The starting design was a 92-residue helical minibinder that lay across helices and strands of its target, a DUF3783 domain-containing protein from Lachnospiraceae. All structures and effects on binding described here were computed, not measured, and each outcome reflects a model's assessment of the interface.

Target sequence: MRETILLFNFSDGDRKKKLLRALLPLRMKVKEIAVEEYGKPLGDLAGIKGFSMNGEESFSGEGRMTLGELSGEMLVMAGLSENQVDQVLKALRRAGLDIPYKAVLTAANQNWNVWELFQEIKKEHETMAGINVK

Starting binder sequence: MRRRRRRRFSRRFRGNLKTLLIILYALADRFGGSAKEIKKKFIEALRQFDLEEVKELKEAVIKALGKEEFASLTSYLFFKAINIVIEEKEKQ

Backbone model:
């Protein structure tokens, strides 16, 4: 798999230009994902050849039901080594970009669509921040 | 006396461990450092506690999340770190 950075909900043109310029020297594939593709599995969006969801995990039926728009910019890193992840984080810091939602593509989450990933990151932030369950 | 003192101190650190990891998680997630540095900080914090405390923390986090699946970069690094520490302590 080629090192790939997926970008979601970068609607601010100036921030997007800064990000793309910061990532350019890293020689990684950078893909901006349109909202119409958010129902696709992350593995497909990252370009994993021969990828298939195990049976009943394929996205179906509910793809047009939005759970709401993404509340912030999201960046997903696929096929990067730990050193390459560090390079991306360094580039973001140099550019002054604080991107609230960052993830690494894994065997577990590659079967999720973009909406599912976003909801799980939000859940993790709330859980790990110690927000009381009411 | 010495054993009793250590066990009571460990219970205080278990409460403090959760608080410390919440703070480290929020800082790592928002401001970042290298992935290596973030993972190292989690490992160093987790090493200060015994195997049972670390396993209990892992189970508590999994229960709170409802899954063993990792979404964010910070959660991914946390689970790598806690698994490293558990494996390390089980060898001793």
């Amino acid at each position: 798999m080629r090192e790939t950075i997926l970008l979601f909900n970068f609607s601010d043109g100036d921030r997007k230009k800064k990000l793309l310029r910061a990532l350019l020297p890293l020689r990684m594939k950078v893909k901006e994902i349109a909202v119409e593709e958010y129902g696709k599995p992350l593995g497909d969006l990252a370009g994993i050849k021969g990828f298939s969801m195990n049976g009943e995990e394929s996205f179906s039926g509910e793809g047009r039901m939005t759970l709401g728009e993404l509340s912030g910019e999201m960046l997903v890193m696929a096929g990067l080594s730990e050193n390459q992840v560090d390079q991306v984080l360094k580039a973001l810091r140099r550019a002054g970009l604080d991107i609230p939602y960052k993830a690494v593509l894994t065997a577990a989450n590659q079967n999720w669509n973009v909406w599912e990933l976003f909801q799980e990151i939000k859940k993790e932030h709330e859980t790990m921040a110690g927000i009381n369950v009411k | 006396m010495r054993r009793r003192r250590r066990r009571r101190f460990s219970r205080r650190f278990r409460g403090n461990l959760k608080t410390l990891l919440i703070i480290l998680y929020a800082l790592a997630d928002r401001f970042g450092g290298s992935a290596k540095e973030i993972k190292k900080k989690f490992i160093e914090a987790l090493r200060q506690f015994d195997l049972e405390e670390v396993k209990e923390l892992k189970e508590a986090v999994i229960k709170a999340l409802g899954k063993e699946e990792f979404a964010s970069l910070t959660s991914y690094l946390f689970f790598k770190a806690i698994n490293i520490v558990i494996e390390e302590k089980e060898k001793q």

The binder's loop between helices 3 and 4 ran past target N109, W112, E120, I121 and E124. From helix 4, L73 rested against target V85 and L89, and Y76 against target V104 and T106. Binder helix 1 met target H125 and M128, while helix 2 met target E82 and D86. Each variant was made from, and compared with, the best design so far, called the working design.

The first variant, K36N with L73E, was predicted to bind worse and was set aside. In helix 2, K36 had only grazed target E82 and D86, whereas L73 had combined its hydrophobic packing with a backbone hydrogen bond to target K102. The variant could not be placed reliably. A carboxylate among nonpolar side chains was a plausible cause, although the two mutations were not separated.

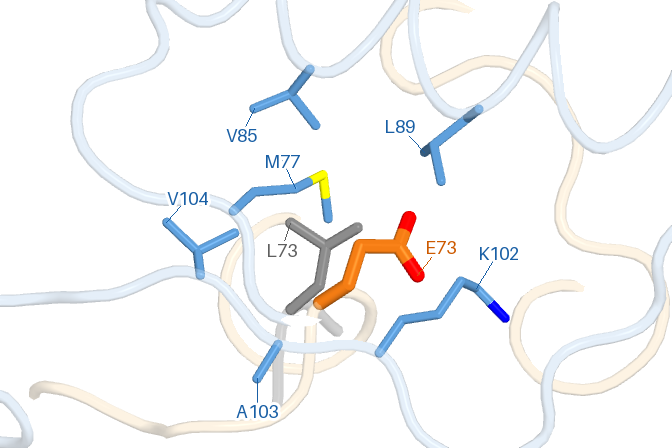
L73E is shown near target V85, L89 and K102, with the old side chain gray, the new one orange and target residues blue. In every panel, a dashed line is a polar contact in that particular model; the description keeps to bonds found in a majority of the models.

Y25F and R30F, both in helix 1, were together predicted to be tolerated, and the working design stayed as it was. F25 lay against target M128 as the tyrosine had, and position 30 made no lasting target contact with either side chain. Keeping the aromatic ring apparently sufficed in this setting.

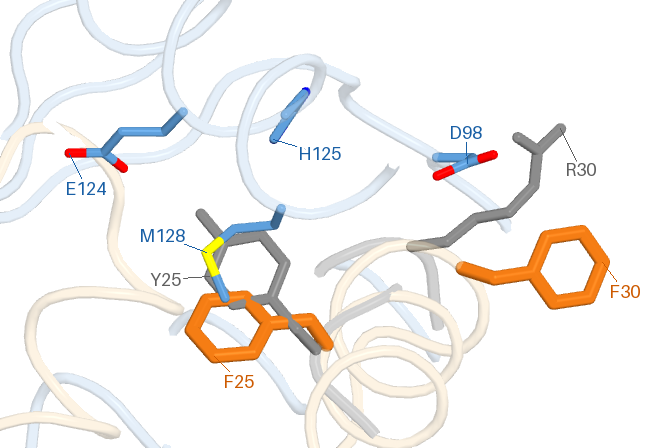
Y25F and R30F are shown with target D98, E124, H125 and M128.

E69D left predicted binding about the same and was not adopted. The loop glutamate had touched target A108 and W112, while the shorter aspartate kept the charge but reached only A108. Its contact with W112 therefore seemed to matter little.

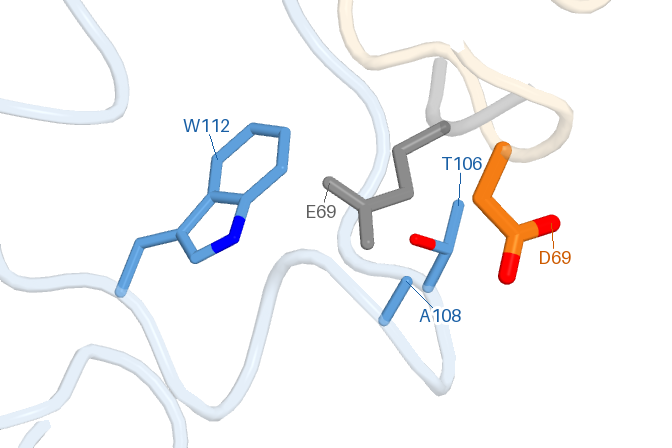
E69D is shown beside target T106, A108 and W112.

The calculation was indifferent to I22F, which was not kept. The larger ring in helix 1 preserved the contact with target M128 and extended to A129, but this extra nonpolar contact brought no evident benefit.

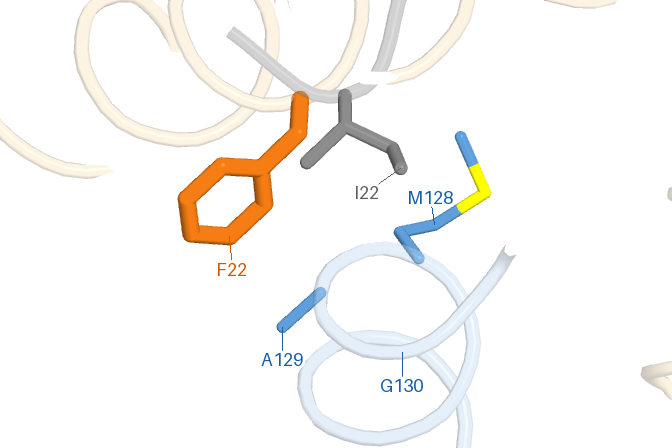
I22F is shown with target M128, A129 and G130.

F70P was favored by the calculation and entered the working design. The backbone of F70 had hydrogen-bonded to target N109, whereas proline only brushed target N109, W112 and E124. Elsewhere, binder K67 gained contact with target W112, and binder S34 lost contact with target D86. These changes did not readily explain the gain. Proline restricts backbone rotation and may have held the loop nearer its bound shape.

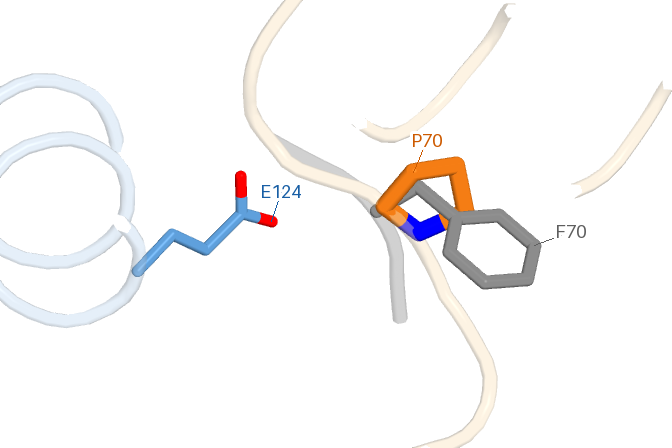
F70P is shown near target E124.

The variant combining I22K, A64E, S72H and Y76V was a better predicted binder, and all four mutations were carried forward. In the loop, H72 gave up serine's side-chain hydrogen bond to target E124 but kept the backbone one, bonded to the backbone of target P100, and lay against target I121, E124 and H125. In helix 4, the smaller V76 retained target V104 but not T106. Position 22, by then against target I131 and N132, shifted to G130, and E64 in helix 3 made firmer contact with target T127.

Binder A71 also gained a backbone hydrogen bond to target V104, and binder Y25 and V61 gained contacts with target A129 and M128, respectively, while some packing against target W112 and D86 was lost. The loop may have settled closer to the target strand, but no single mutation could be credited.

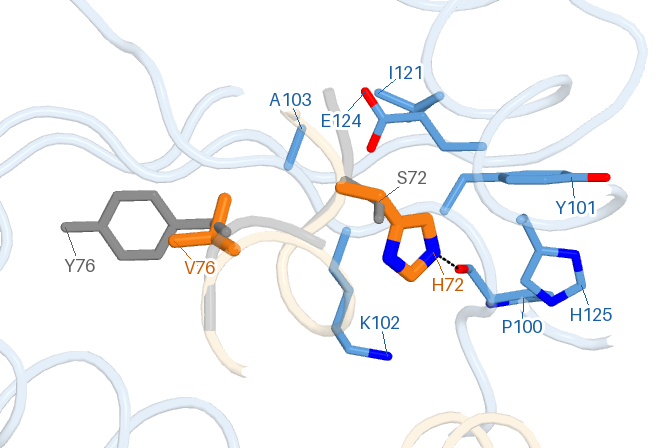
S72H and Y76V are shown with target P100, K102, I121, E124 and H125.

L73R was predicted to be severely damaging and was discarded. Leucine had nestled among target M77, V85, L89, K102 and V104, with its backbone bonded to K102, and arginine left no dependable binding pose. As with the earlier glutamate, this largely hydrophobic pocket probably could not compensate for burying a charge.

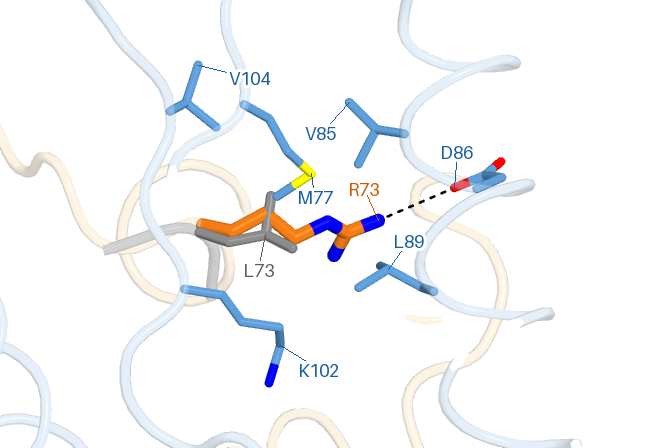
L73R is shown among target M77, V85, L89, K102 and V104.

With H72Q, the design was predicted to bind worse, so histidine stayed. Glutamine preserved the packing against target I121, E124 and H125 and the backbone bond to E124, but lost the hydrogen bond to target P100. The rigid imidazole ring may have presented a donor to that backbone more effectively than a flexible amide.

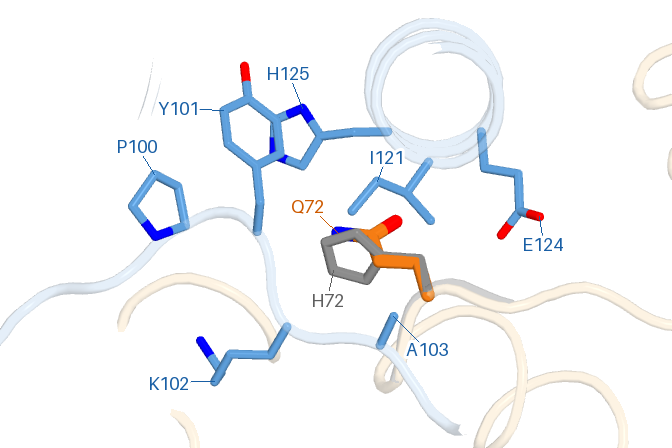
H72Q is shown with target P100, I121, E124 and H125.

A26L made no appreciable difference to the prediction and was left out. Leucine turned a glancing contact between helix 1 and target A129 into fuller packing. As with I22F, more bulk at this end of the target helix seemed to offer little.

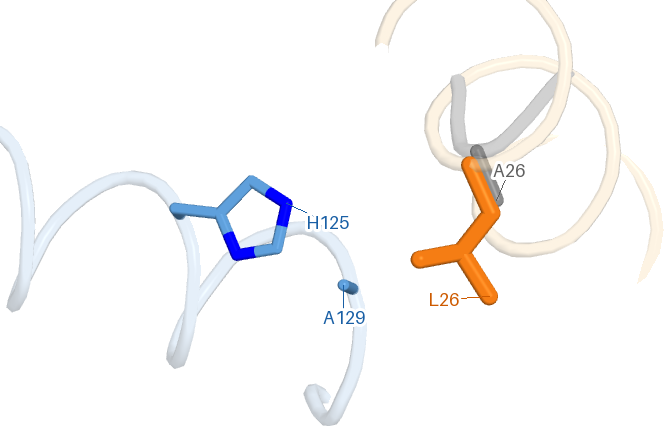
A26L is shown beside target H125 and A129.

The calculation disfavored K67E, and the working design was unchanged. The loop lysine had formed a salt bridge with target E120, and the mutation put a negative charge beside that same carboxylate. Repulsion between them was a likely explanation.

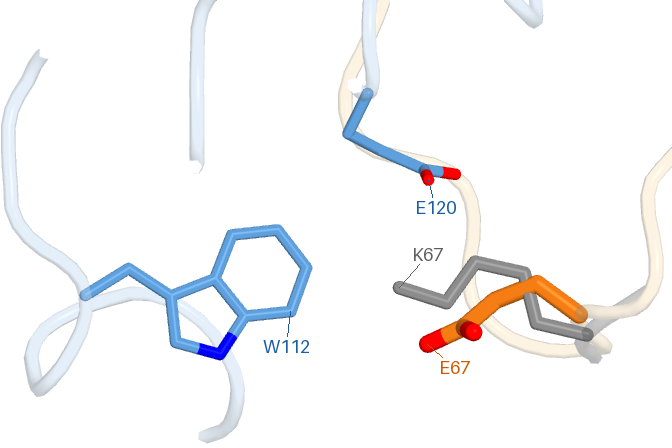
K67E is shown with target W112 and E120.

Pairing K22M with Y25K gave a far poorer predicted binder, which was dropped. Position 22 moved from target G130 to I131, and K25 still touched target M128 but no longer A129. The hydrogen bond from binder D29 to target H125 disappeared, as did the contact of binder V61 with target M128. Removing the aromatic ring may have unsettled this patch, though K22M could also have contributed.

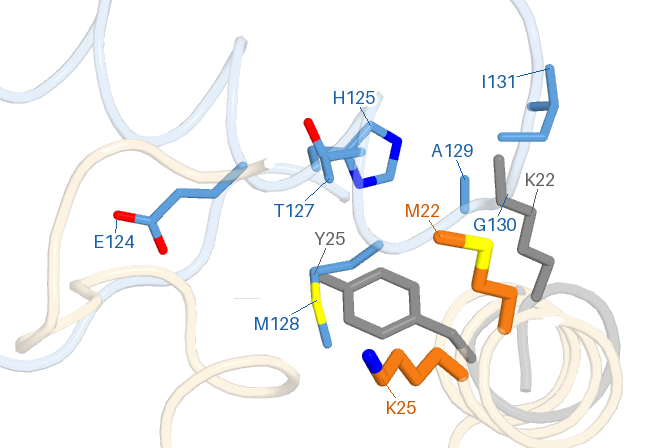
K22M and Y25K are shown with target H125, M128, A129, G130 and I131.

K67T was predicted to be advantageous and joined the working design. Threonine scarcely reached target E120, so the salt bridge was gone, and binder F78 lost contact with target M128. The contacts offered no clear reason for the gain. The result did suggest that K67E had suffered from its added negative charge more than from the missing salt bridge.

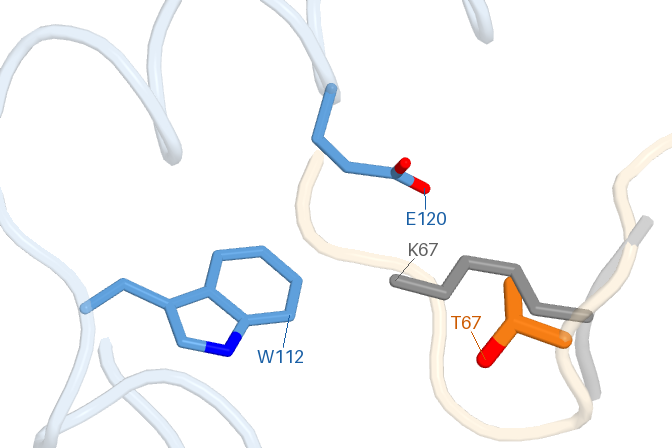
K67T is shown with target W112 and E120.

E69D together with V76Q was strongly disfavored by the calculation and was not retained. D69 kept only a marginal contact with target A108, and Q76 still lay against target V104. Binder L21 lost contact with target M128, and binder L73 with target M77. Since E69D alone had been tolerated, albeit in an earlier background, suspicion fell mainly on the polar amide placed against a hydrophobic valine.

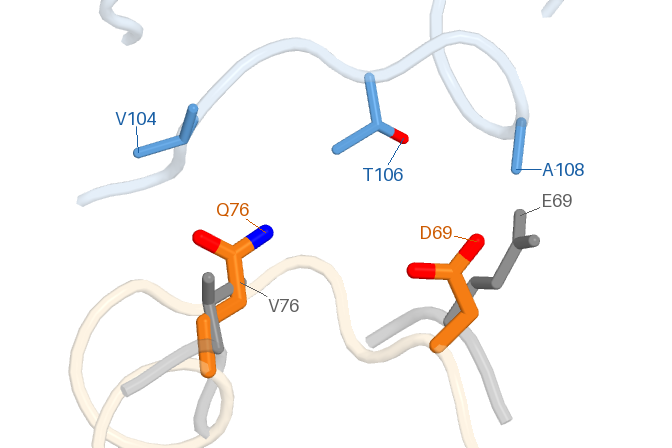
V76Q and E69D are shown with target V104, T106 and A108.

Y25F, this time alone, was predicted to be damaging, and tyrosine was kept. Phenylalanine held on to target M128 but not A129. Also lost were the hydrogen bonds from binder K22 to the target T127 backbone and from binder D29 to target H125, along with a contact between binder S34 and target D86. The hydroxyl may have helped position helix 1. The earlier tolerance of Y25F, alongside R30F and before the loop had changed, suggested that this role depended on context.

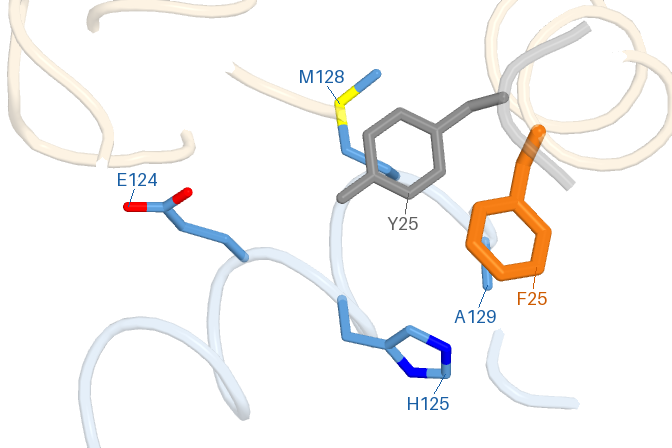
Y25F is shown with target E124, H125, M128 and A129.

The variant carrying D29E and A71S was predicted to bind better and became the working design. In helix 1, E29 rested against target H125 in place of aspartate's hydrogen bond. In the loop, S71 kept the backbone bonds to target V104 and E124 and added a hydrogen bond to target N109, while binder L73 gained packing against V104. A small hydroxyl finding a polar partner could account for the improvement, but A71S was not tested alone.

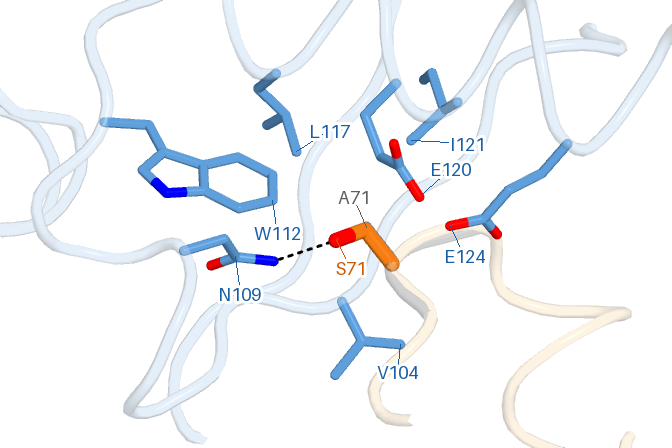
A71S is shown with target V104, N109, W112 and E124.

S75I yielded a better predicted binder and was carried forward. At this helix 4 position, a hydrogen bond to target E124 gave way to packing against E124 and M128. Binder Y25 now lay against target H125 and hydrogen-bonded to it, while binder K22, A26 and E29 lost their respective contacts with target T127, A129 and H125. Covering the methionine and the aliphatic part of the glutamate plausibly outweighed the lost polar bond.

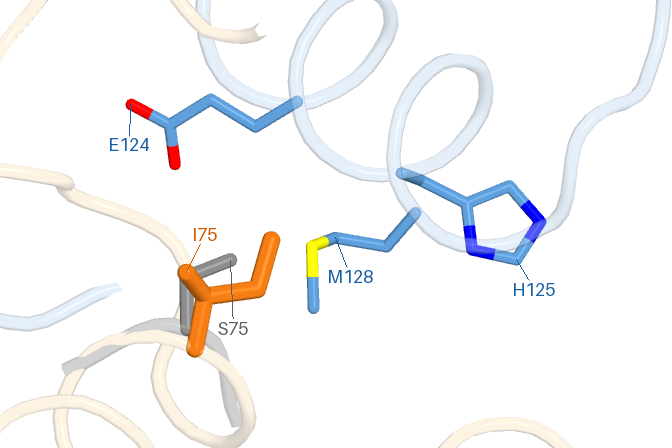
S75I is shown with target E124, H125 and M128.

G32K was predicted to be neutral and was not taken up. Glycine, in the loop after helix 1, had made no persistent contact, whereas lysine formed a backbone hydrogen bond to target R93 and a salt bridge with target D98. The costs of desolvating and ordering the lysine may have offset these interactions.

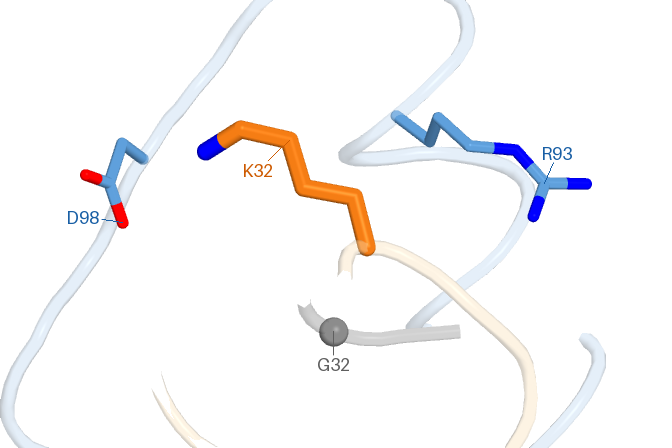
G32K is shown with target R93 and D98.

R5L was neither favored nor disfavored by the calculation, and arginine remained. Neither side chain engaged the target consistently from this loop near the binder's N-terminus, in keeping with the lack of effect.

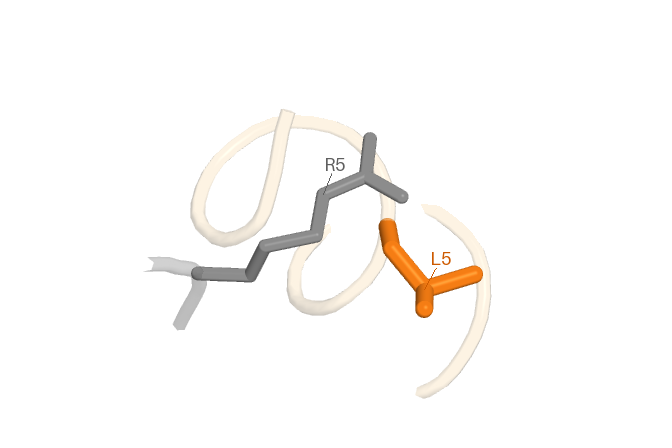
R5L is shown with the old binder laid onto the new pose and no target residue close enough to be drawn.

The best design overall was the working design reached with S75I, which carried I22K, D29E, A64E, K67T, F70P, A71S, S72H, S75I and Y76V. It was predicted to bind far better than the starting design, and its interface was modelled with confidence.

Final binder sequence: MRRRRRRRFSRRFRGNLKTLLKILYALAERFGGSAKEIKKKFIEALRQFDLEEVKELKEAVIKELGTEEPSHLTIVLFFKAINIVIEEKEKQ

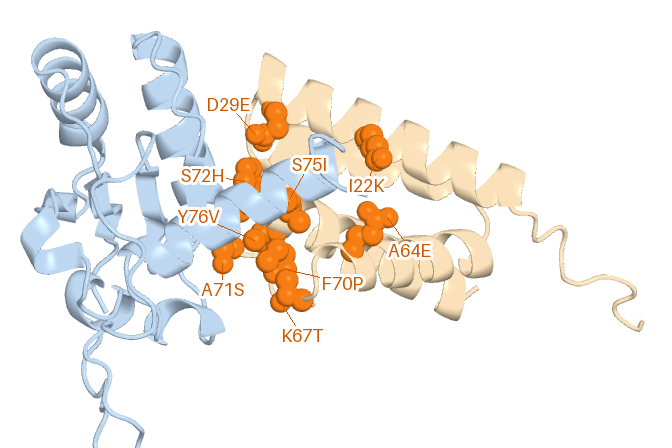
The final complex is shown with the target pale blue, the binder pale orange and the side chains that differ from the start as orange spheres.

Taken together, the predictions favored an interface built around binder positions 71 to 76, with backbone hydrogen bonds to target K102, V104 and E124. They favored leucine at 73 for the pocket lined by target M77, V85, L89 and V104, and a branched hydrophobic residue at 75 against target M128. Histidine was preferred to glutamine at 72, beside target I121 and H125, although its bond to target P100 was not among the final contacts. Valine at 76 against target V104 and serine at 71 facing target N109 suited their surroundings, but both arrived with other mutations. In the preceding loop, proline at 70 and threonine at 67 were favored despite making little contact. On the flanks, tyrosine at 25 covered target H125, M128 and A129, binder L21 and L65 also met M128, and binder K36 and K39 engaged target E82, N83 and D86.

The predictions argued against a charge at binder position 73, an acidic residue at 67 beside target E120 and, with less certainty, a polar residue at 76 or replacement of the tyrosine at 25. Extra peripheral contacts from bulkier side chains at 22, 26 or 32 brought no predicted gain on their own.